The surface this minibinder covers on its target, a Knr4/Smi1-like domain-containing protein from Betaproteobacteria, comprises a short helix, the glycine-containing loops nearby and a long acidic loop. The 72-residue binder meets it with a β-sheet and an arginine-rich tail. Nothing here is measured: structures and outcomes alike are computed.

Target sequence: MAVLTFRRLGFSEAELEAQARAGNRFDKRTSVMYRSMYDMDNPPDEDIRSFESAMGKIPEDYKSFLKSNNGGIPSATLLKTKSNERVINALLALKAPPGFGDSIESHLNVYEGRIPSNTIPIASAGSGDLILLNIDPSKFGEVLYWDHNFESDDDDASDYFGNTEVVSDSFSAFLDKLTPDVG

Starting binder: MEERMTLDEAFELLADLVKEEEVVKSKFSFTSNFLIIALLREDGTPLIDIEFDIEEDGMAIVRVKRRRRRRR

Backbone model:
């Protein structure tokens, strides 16, 4: 059984060169951004404490992940939820250079008011979908799949966040549910 | 609203919404080929959510959702 691993976000210099050879040339600013993301150290304890000061306590298993991985692309990306099969694109970075979109901060910013209170976006999925980590004390550590296709357009709906479903009781259990995308 | 259109048409739609609503604040993020835009009211609360799911050949699936606050 293969252990789940995470590919570092951004691009190394060698990876940028490989992208260019494959026809995917980036302008200078974008190349610098991807290089900076790749060279980013894992979050030190100070950055995690600052995040908790802003958001509230986060589960220890997720905190341990962040100390070892500033986000990343998991080696296994398929997630079966009750309603559908899903594809995980990336676990979001806590530390990111300006303009890098696969970060917790970027997602908190653009999804403000669209996701349940006391949840943190921790992964991007599909095309615009999210994996959310519940930090509300009553459901602490619960992991949700947020499906943007079923998002309510009625602010007064009693089921305004009805486009979510529970995936697991913890971040670690969520990771255990990921399987390889192979035929 | 969800509609497939060219990227030129998508950006024209965005420009029209900004002008029509007299928007002065916005947020955006670009992840892969998925552009997420939040047009904001003057007080910073969400007014319109816009998504461009960018496809090959210069097309996009555009979603526009108006955010209803307690004053509709």
């Amino acid at each position: 059984m293969a252990v789940l691993t995470f590919r570092r976000l951004g691009f190394s210099e060698a990876e940028l060169e490989a992208q260019a050879r494959a026809g995917n040339r980036f302008d200078k600013r974008t190349s610098v951004m991807y290089r900076s993301m790749y060279d980013m150290d894992n979050p030190p304890d100070e950055d995690i404490r600052s995040f908790e000061s802003a958001m509230g306590k986060i589960p220890e298993d997720y905190k341990s992940f962040l100390k070892s991985n500033n986000g990343g692309i998991p080696s296994a990306t398929l997630l079966k939820t009750k309603s559908n099969e899903r594809v995980i694109n990336a676990l979001l970075a806590l530390k990111a250079p300006p303009g890098f979109g696969d970060s917790i901060e970027s997602h908190l910013n653009v999804y403000e008011g669209r996701i349940p209170s006391n949840t943190i976006p921790i992964a991007s999925a599909g095309s615009g979908d999210l994996i959310l980590l519940n930090i509300d004390p009553s459901k602490f550590g619960e992991v949700l799949y947020w499906d943007h296709n079923f998002e309510s357009d009625d602010d007064d709906a009693s089921d305004y966040f009805g486009n979510t479903e529970v995936v697991s009781d913890s971040f670690s259990a969520f990771l255990d549910k990921l399987t390889p995308d192979v035929g | 609203m969800e509609e497939r259109m060219t990227l030129d048409e998508a950006f024209e739609l965005l420009a029209d919404l900004v002008k029509e609503e007299e928007v002065v604040k916005s947020k955006f993020s670009f992840t892969s080929n998925f552009l997420i835009i939040a047009l904001l009211r003057e007080d910073g609360t969400p007014l319109i959510d816009i998504e461009f799911d960018i496809e090959e050949d210069g097309m996009a699936i555009v979603r526009v959702k108006r955010r209803r606050r307690r004053r509709r």

Each step makes substitutions in the best binder so far, the incumbent, and is judged against it.

The first step combines Pro46Lys and Lys65Arg. Pro46, in a binder loop, only grazes target Glu112, while Lys65, on strand 5, forms a salt bridge with target Glu151. The variant is predicted to engage the target more strongly than the starting design, and becomes the incumbent. Lys46 packs against Glu112 and hydrogen-bonds to the target backbone there and at Val110. Arg65 keeps the Glu151 bridge and adds one to target Asp153, plus a hydrogen bond to the His148 backbone. These polar contacts plausibly outweigh Arg65's proximity to the like-charged target Arg114 and the loss of binder Asp49's bridge to it.

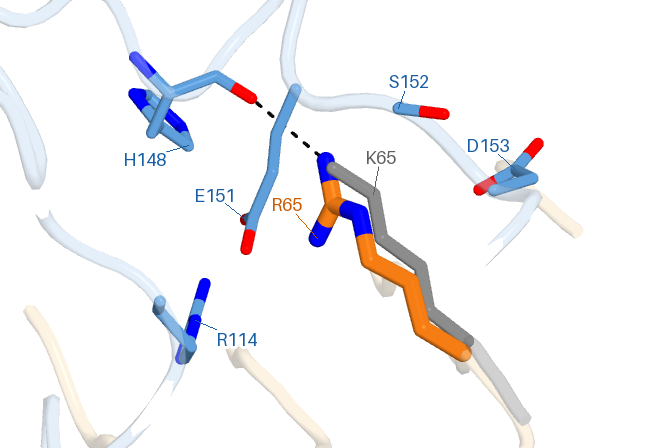
Lys65Arg, with the old side chain in gray, the new one in orange, and target Arg114, His148, Glu151, Ser152 and Asp153 in blue. Only one of the repeated predictions is pictured each time, with dashes for its possible hydrogen bonds; the discussion ignores those that don't recur across predictions.

Next come Phe34Trp and Arg70Tyr. Phe34, on strand 3, rests on target Ser127 and Gly128; Arg70, in the tail, brushes Asp155 and Tyr160. Predicted affinity is severely compromised, and no reliable complex emerges. The larger indole may not fit against the target loop, though the tail change could contribute.

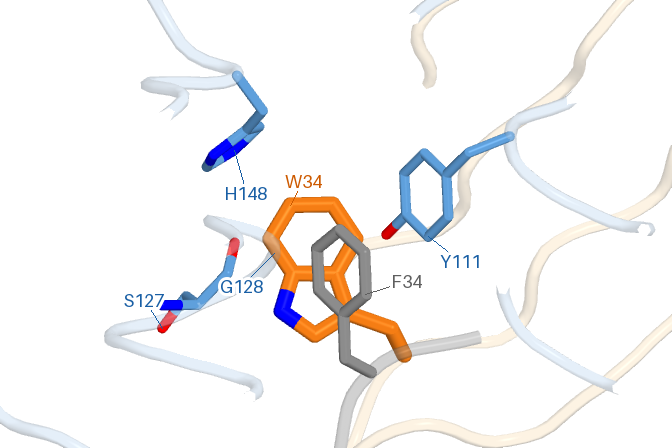
Phe34Trp beside target Tyr111, Ser127, Gly128 and His148.

Lys46Arg alters the residue bonded to the target backbone at Val110 and Glu112, and Arg70Lys the marginal tail contact. The pair likely makes the binder neither tighter nor looser, so the incumbent stays. Arg46 preserves the backbone bonds but now lies against target Arg114, while Lys70 skims Asp156 and the tail loses some salt bridges. Either basic side chain seems able to donate the hydrogen bonds at position 46.

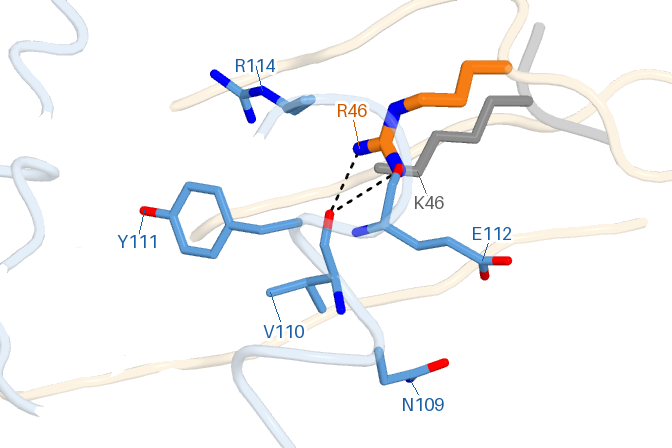
Lys46Arg with target Asn109, Val110, Tyr111, Glu112 and Arg114.

Lys27Met is then paired with Arg70Ala in the tail. Lys27, on strand 2, packs on target Asn109, hydrogen-bonds to its backbone and forms a salt bridge with Glu112. Once these are introduced, the binder is predicted to become much weaker, with no dependable placement. Methionine has roughly lysine's reach but lacks the charged amine, a likelier cause than trimming the peripheral Arg70.

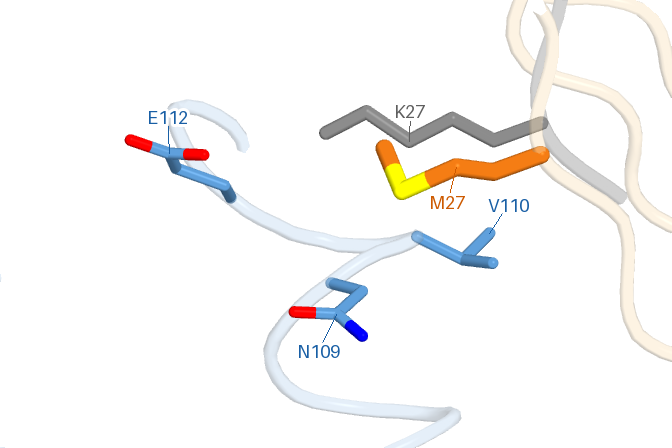
Lys27Met near target Asn109, Val110 and Glu112.

Ser29Gln and Ile36Phe both face the target helix, where Ser29 hydrogen-bonds to Ser106 and touches Val110, and Ile36 packs on Val110 and Tyr111. If they are introduced, the computed verdict is major impairment, without a trustworthy bound structure. Both side chains grow, and either could crowd the helix.

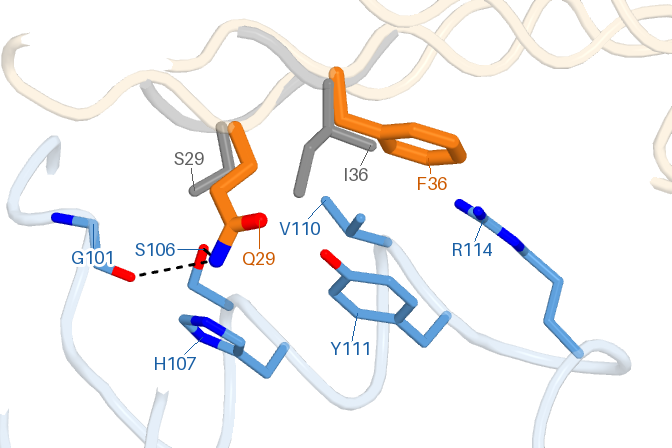
Ser29Gln and Ile36Phe with target Gly101, Ser106, His107, Val110, Tyr111 and Arg114.

The following step makes Lys27Ile, at the contact with target Asn109 and Glu112, and Arg68Tyr, where the tail bridges to Asp154 and Asp156. This variant is predicted to engage the target far less strongly, and its position is unresolved. Each substitution removes a positive charge from an acidic partner, which may explain the decline.

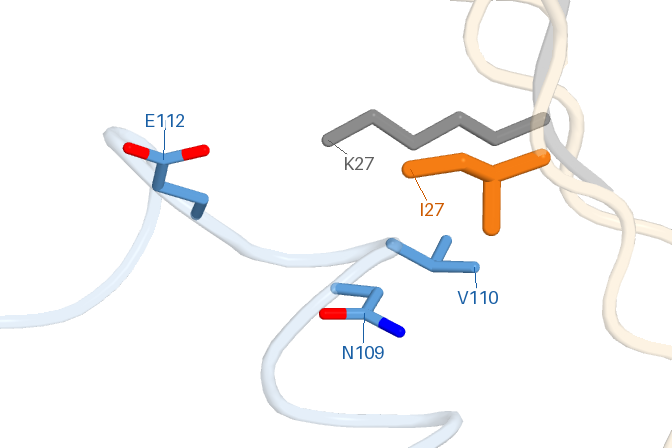
Lys27Ile near target Asn109, Val110 and Glu112.

Thr31Val changes a strand 2 residue lying on target Gly101, and Asp53Thr a strand 4 residue hydrogen-bonded to target Ser127. Modelled affinity is heavily compromised, leaving no credible pose. Valine keeps threonine's shape without its hydroxyl, and threonine lacks aspartate's carboxylate, so lost polar chemistry at either site is a reasonable suspect.

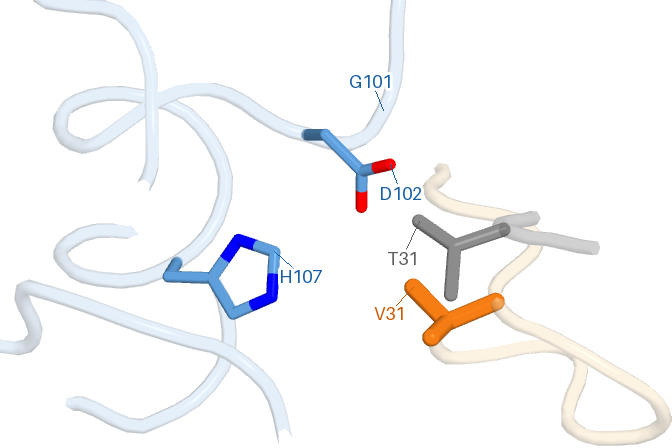
Thr31Val beside target Gly101, Asp102 and His107.

Asp49Asn accompanies Arg67Met. Asp49 packs on target Arg114; Arg67 bridges to Glu151 and Asp155 and hydrogen-bonds to Tyr160. Together they likely make a far looser binder, which cannot be placed with confidence. Methionine can supply none of Arg67's salt bridges, and neutralizing Asp49 may also weaken attraction to Arg114.

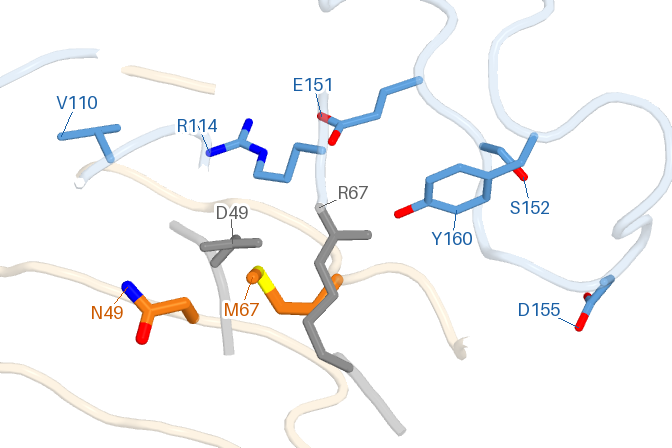
Arg67Met and Asp49Asn with target Val110, Arg114, Glu151, Ser152, Asp155 and Tyr160.

Ile36Trp and Lys46Tyr put aromatic rings where Ile36 covers target Val110 and Tyr111 and Lys46 bonds to the adjacent backbone. With both, the binder is expected to become much weaker, and no convincing complex forms. As with Phe36, excess bulk may be responsible, although tyrosine also lacks the amine that Lys46 uses.

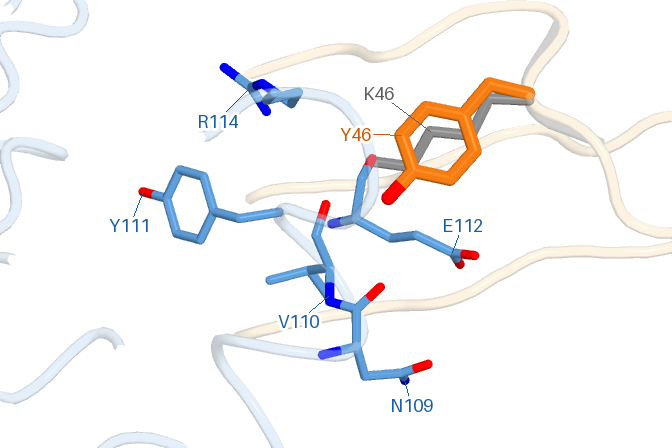
Lys46Tyr, with the variant laid onto the earlier design's pose, near target Asn109, Val110, Tyr111, Glu112 and Arg114.

Thr31Arg and Asp53Glu lengthen the side chains that meet target Gly101 and Ser127. The predicted verdict is severe impairment, with the binding geometry uncertain. Because Glu53 retains its charge, size may matter at these close contacts, though the arginine alone could be responsible.

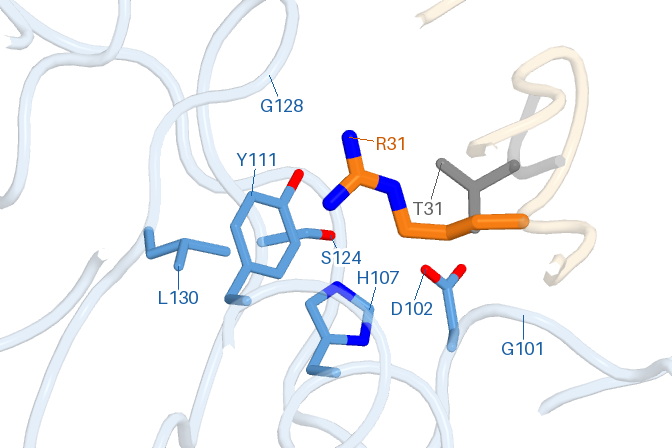
Thr31Arg among target Gly101, Asp102, His107, Tyr111, Ser124, Gly128 and Leu130.

Lys27Leu replaces the partner of target Asn109 and Glu112, while Arg65Lys restores the original residue where arginine bridges to Glu151 and Asp153. The variant is modelled as engaging the target less strongly than the incumbent. Leu27 still packs on Asn109 but makes neither the hydrogen bond nor the salt bridge. Lys65 shifts to target Asp155 and the Ser152 backbone, apparently too little compensation for what the two sites lose.

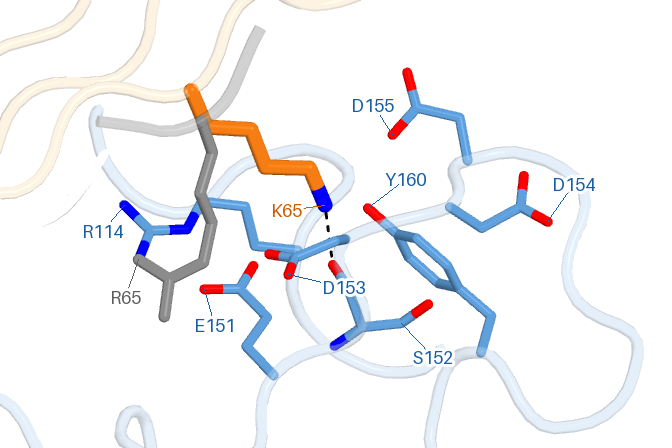
Arg65Lys with target Arg114, Glu151, Ser152, Asp153, Asp154, Asp155 and Tyr160.

Phe28Leu alters a residue with little contact beyond a touch on target Val110, and Asp49Gln one packed against Arg114. Predicted affinity is badly compromised, and no bound arrangement is reliable. Both amides tried at position 49 accompany large losses, suggesting that its negative charge matters even without a salt bridge, but neither is tested alone.

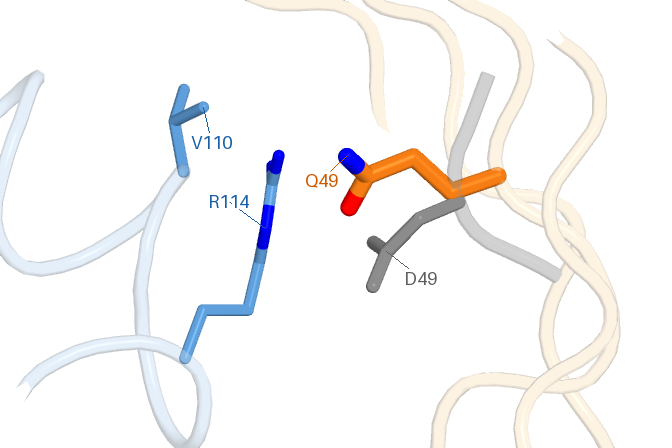
Asp49Gln beside target Val110 and Arg114.

Ser29Asn and Thr31Ser act on strand 2, where Ser29 meets target Ser106 and Val110 and Thr31 rests on Gly101. They likely make a far tighter binder, and this variant becomes the incumbent. Asn29 keeps serine's contacts while also packing on Gly101 and hydrogen-bonding to its backbone. Ser31 stays on Gly101 and gains a hydrogen bond to target Asp102. Asparagine may be just long enough to link helix and loop without glutamine's bulk, while losing a methyl group may let the hydroxyl at 31 turn toward Asp102.

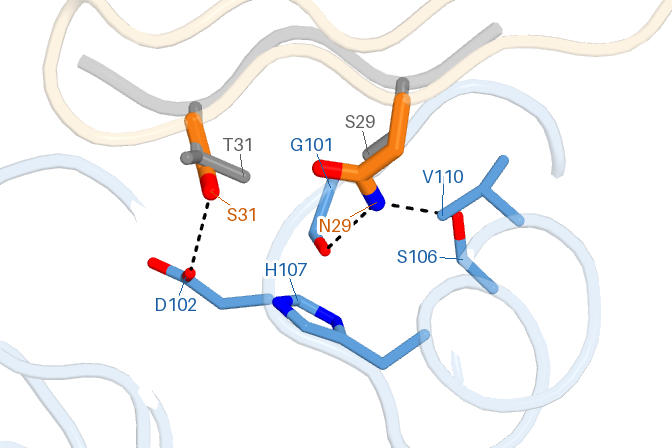
Ser29Asn and Thr31Ser with target Gly101, Asp102, Ser106, His107 and Val110.

Asn29Ser and Lys46Pro return two starting residues, at positions now bonded to the target backbone at Gly101 and at Val110 and Glu112. Once they are introduced, the binder becomes much weaker in the model. Ser29 holds Ser106 and Val110 but no longer reaches Gly101, and Pro46 merely skirts Glu112. Losing these backbone bonds probably outweighs the return of Asp49's salt bridge to target Arg114.

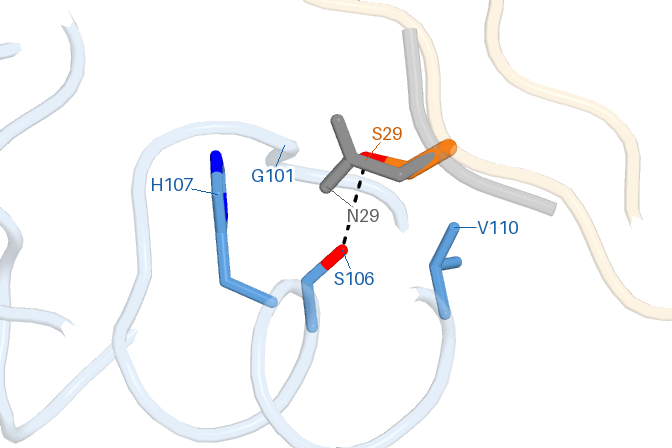
Asn29Ser with target Gly101, Ser106, His107 and Val110.

Lys27Gln revisits the contact with target Asn109 and Glu112, alongside Arg66His at a residue that scarcely meets Asp155. The computed verdict is impairment. Gln27 only packs on Asn109, His66 makes no lasting contact, and Arg65 loses its bridge to target Asp153. Even a polar replacement fails to reproduce Lys27's bonds, suggesting that its charge is what counts.

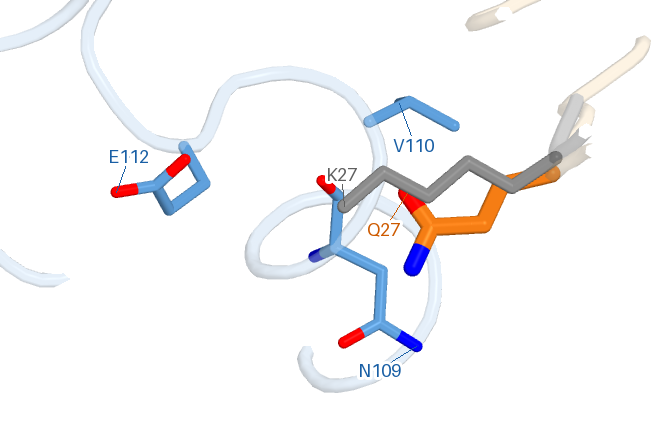
Lys27Gln near target Asn109, Val110 and Glu112.

Phe28Ser changes a residue at the margin of target Ser106 and Val110. Its companion Glu51Asp shortens a strand 4 side chain that bridges to Arg114 and lies near the like-charged Glu151. The variant is predicted to engage the target far more strongly, and takes over as incumbent. Both new residues keep their predecessors' contacts, so the contacts do not explain the gain, and neither can be given the credit.

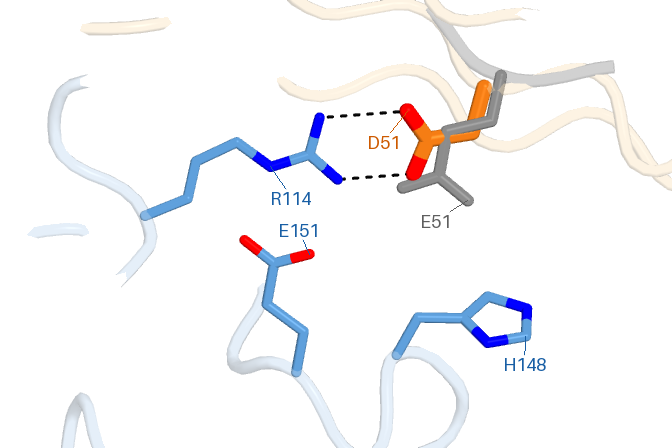
Glu51Asp with target Arg114, His148 and Glu151.

Phe30Leu, at a glancing contact with target Gly101, comes with Ile36Thr, over Val110 and Tyr111. Predicted affinity is essentially unaltered, and the incumbent stands. Leu30 remains peripheral. Thr36 keeps the packing and adds a hydrogen bond to target Arg114, while Asn29 stops packing on Gly101. Compact, β-branched shape seems to matter more at 36 than strict hydrophobicity.

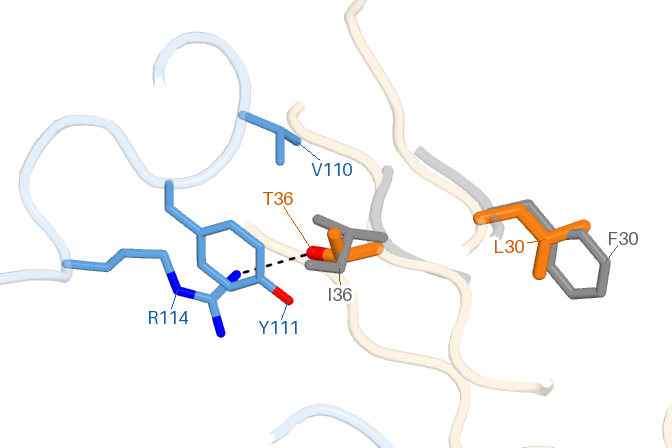
Ile36Thr and Phe30Leu with target Val110, Tyr111 and Arg114.

Asn29Ser and Ser31Pro change the pair hydrogen-bonded to target Gly101 and Asp102. They likely make the binder far looser. Ser29 again falls short of Gly101, Pro31 packs on target His107 instead, and binder Ser32 loses its hydrogen bond to Asn89. Release of this target loop is the probable cause, and proline may also distort the strand.

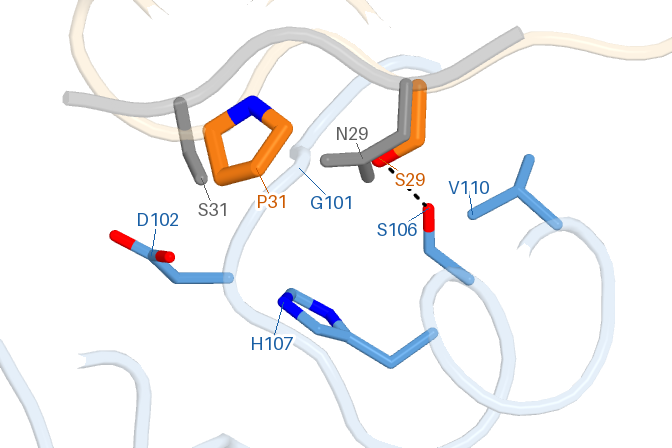
Asn29Ser and Ser31Pro with target Gly101, Asp102, Ser106, His107 and Val110.

The best design overall therefore carries Phe28Ser, Ser29Asn, Thr31Ser, Pro46Lys, Glu51Asp and Lys65Arg. It has a confidently modelled interface and is predicted to bind far better than the start.

Final binder: MEERMTLDEAFELLADLVKEEEVVKSKSNFSSNFLIIALLREDGTKLIDIDFDIEEDGMAIVRVRRRRRRRR

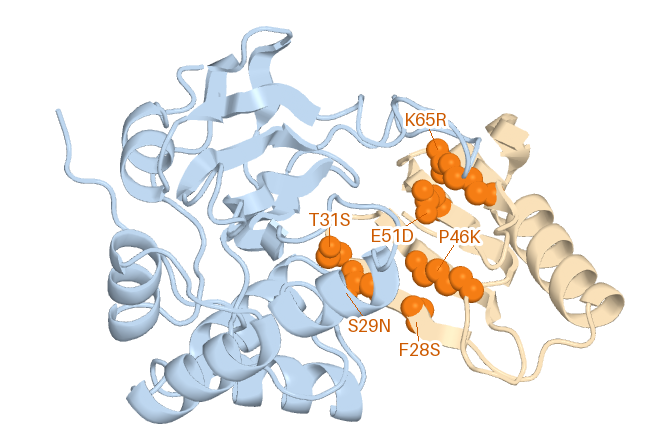
The whole final complex, with the target in pale blue, the binder in pale orange and the side chains that differ from the start as orange spheres.

Although every substitution was tested in a pair, the predictions favor a consistent pattern. Target Gly101, Asp102 and Ser106 suit small polar partners, Asn29 and Ser31 on the binder. The target's Asn109 to Glu112 stretch suits lysine at 27, lysine or arginine at 46, and compact isoleucine or threonine at 36. Binder Phe34 and Asp53 cover the loop around target Ser127, while Asp49 and Asp51 offer negative charge near Arg114. Along the acidic loop, binder Arg63 hydrogen-bonds to His148 and Asn149, and arginines at 65, 67 and 68 supply salt bridges. The predictions disfavor neutralizing Lys27, Asp49, Arg67 or Arg68, placing proline at 31 or 46, and adding long or bulky side chains at 29, 31, 34 and 36.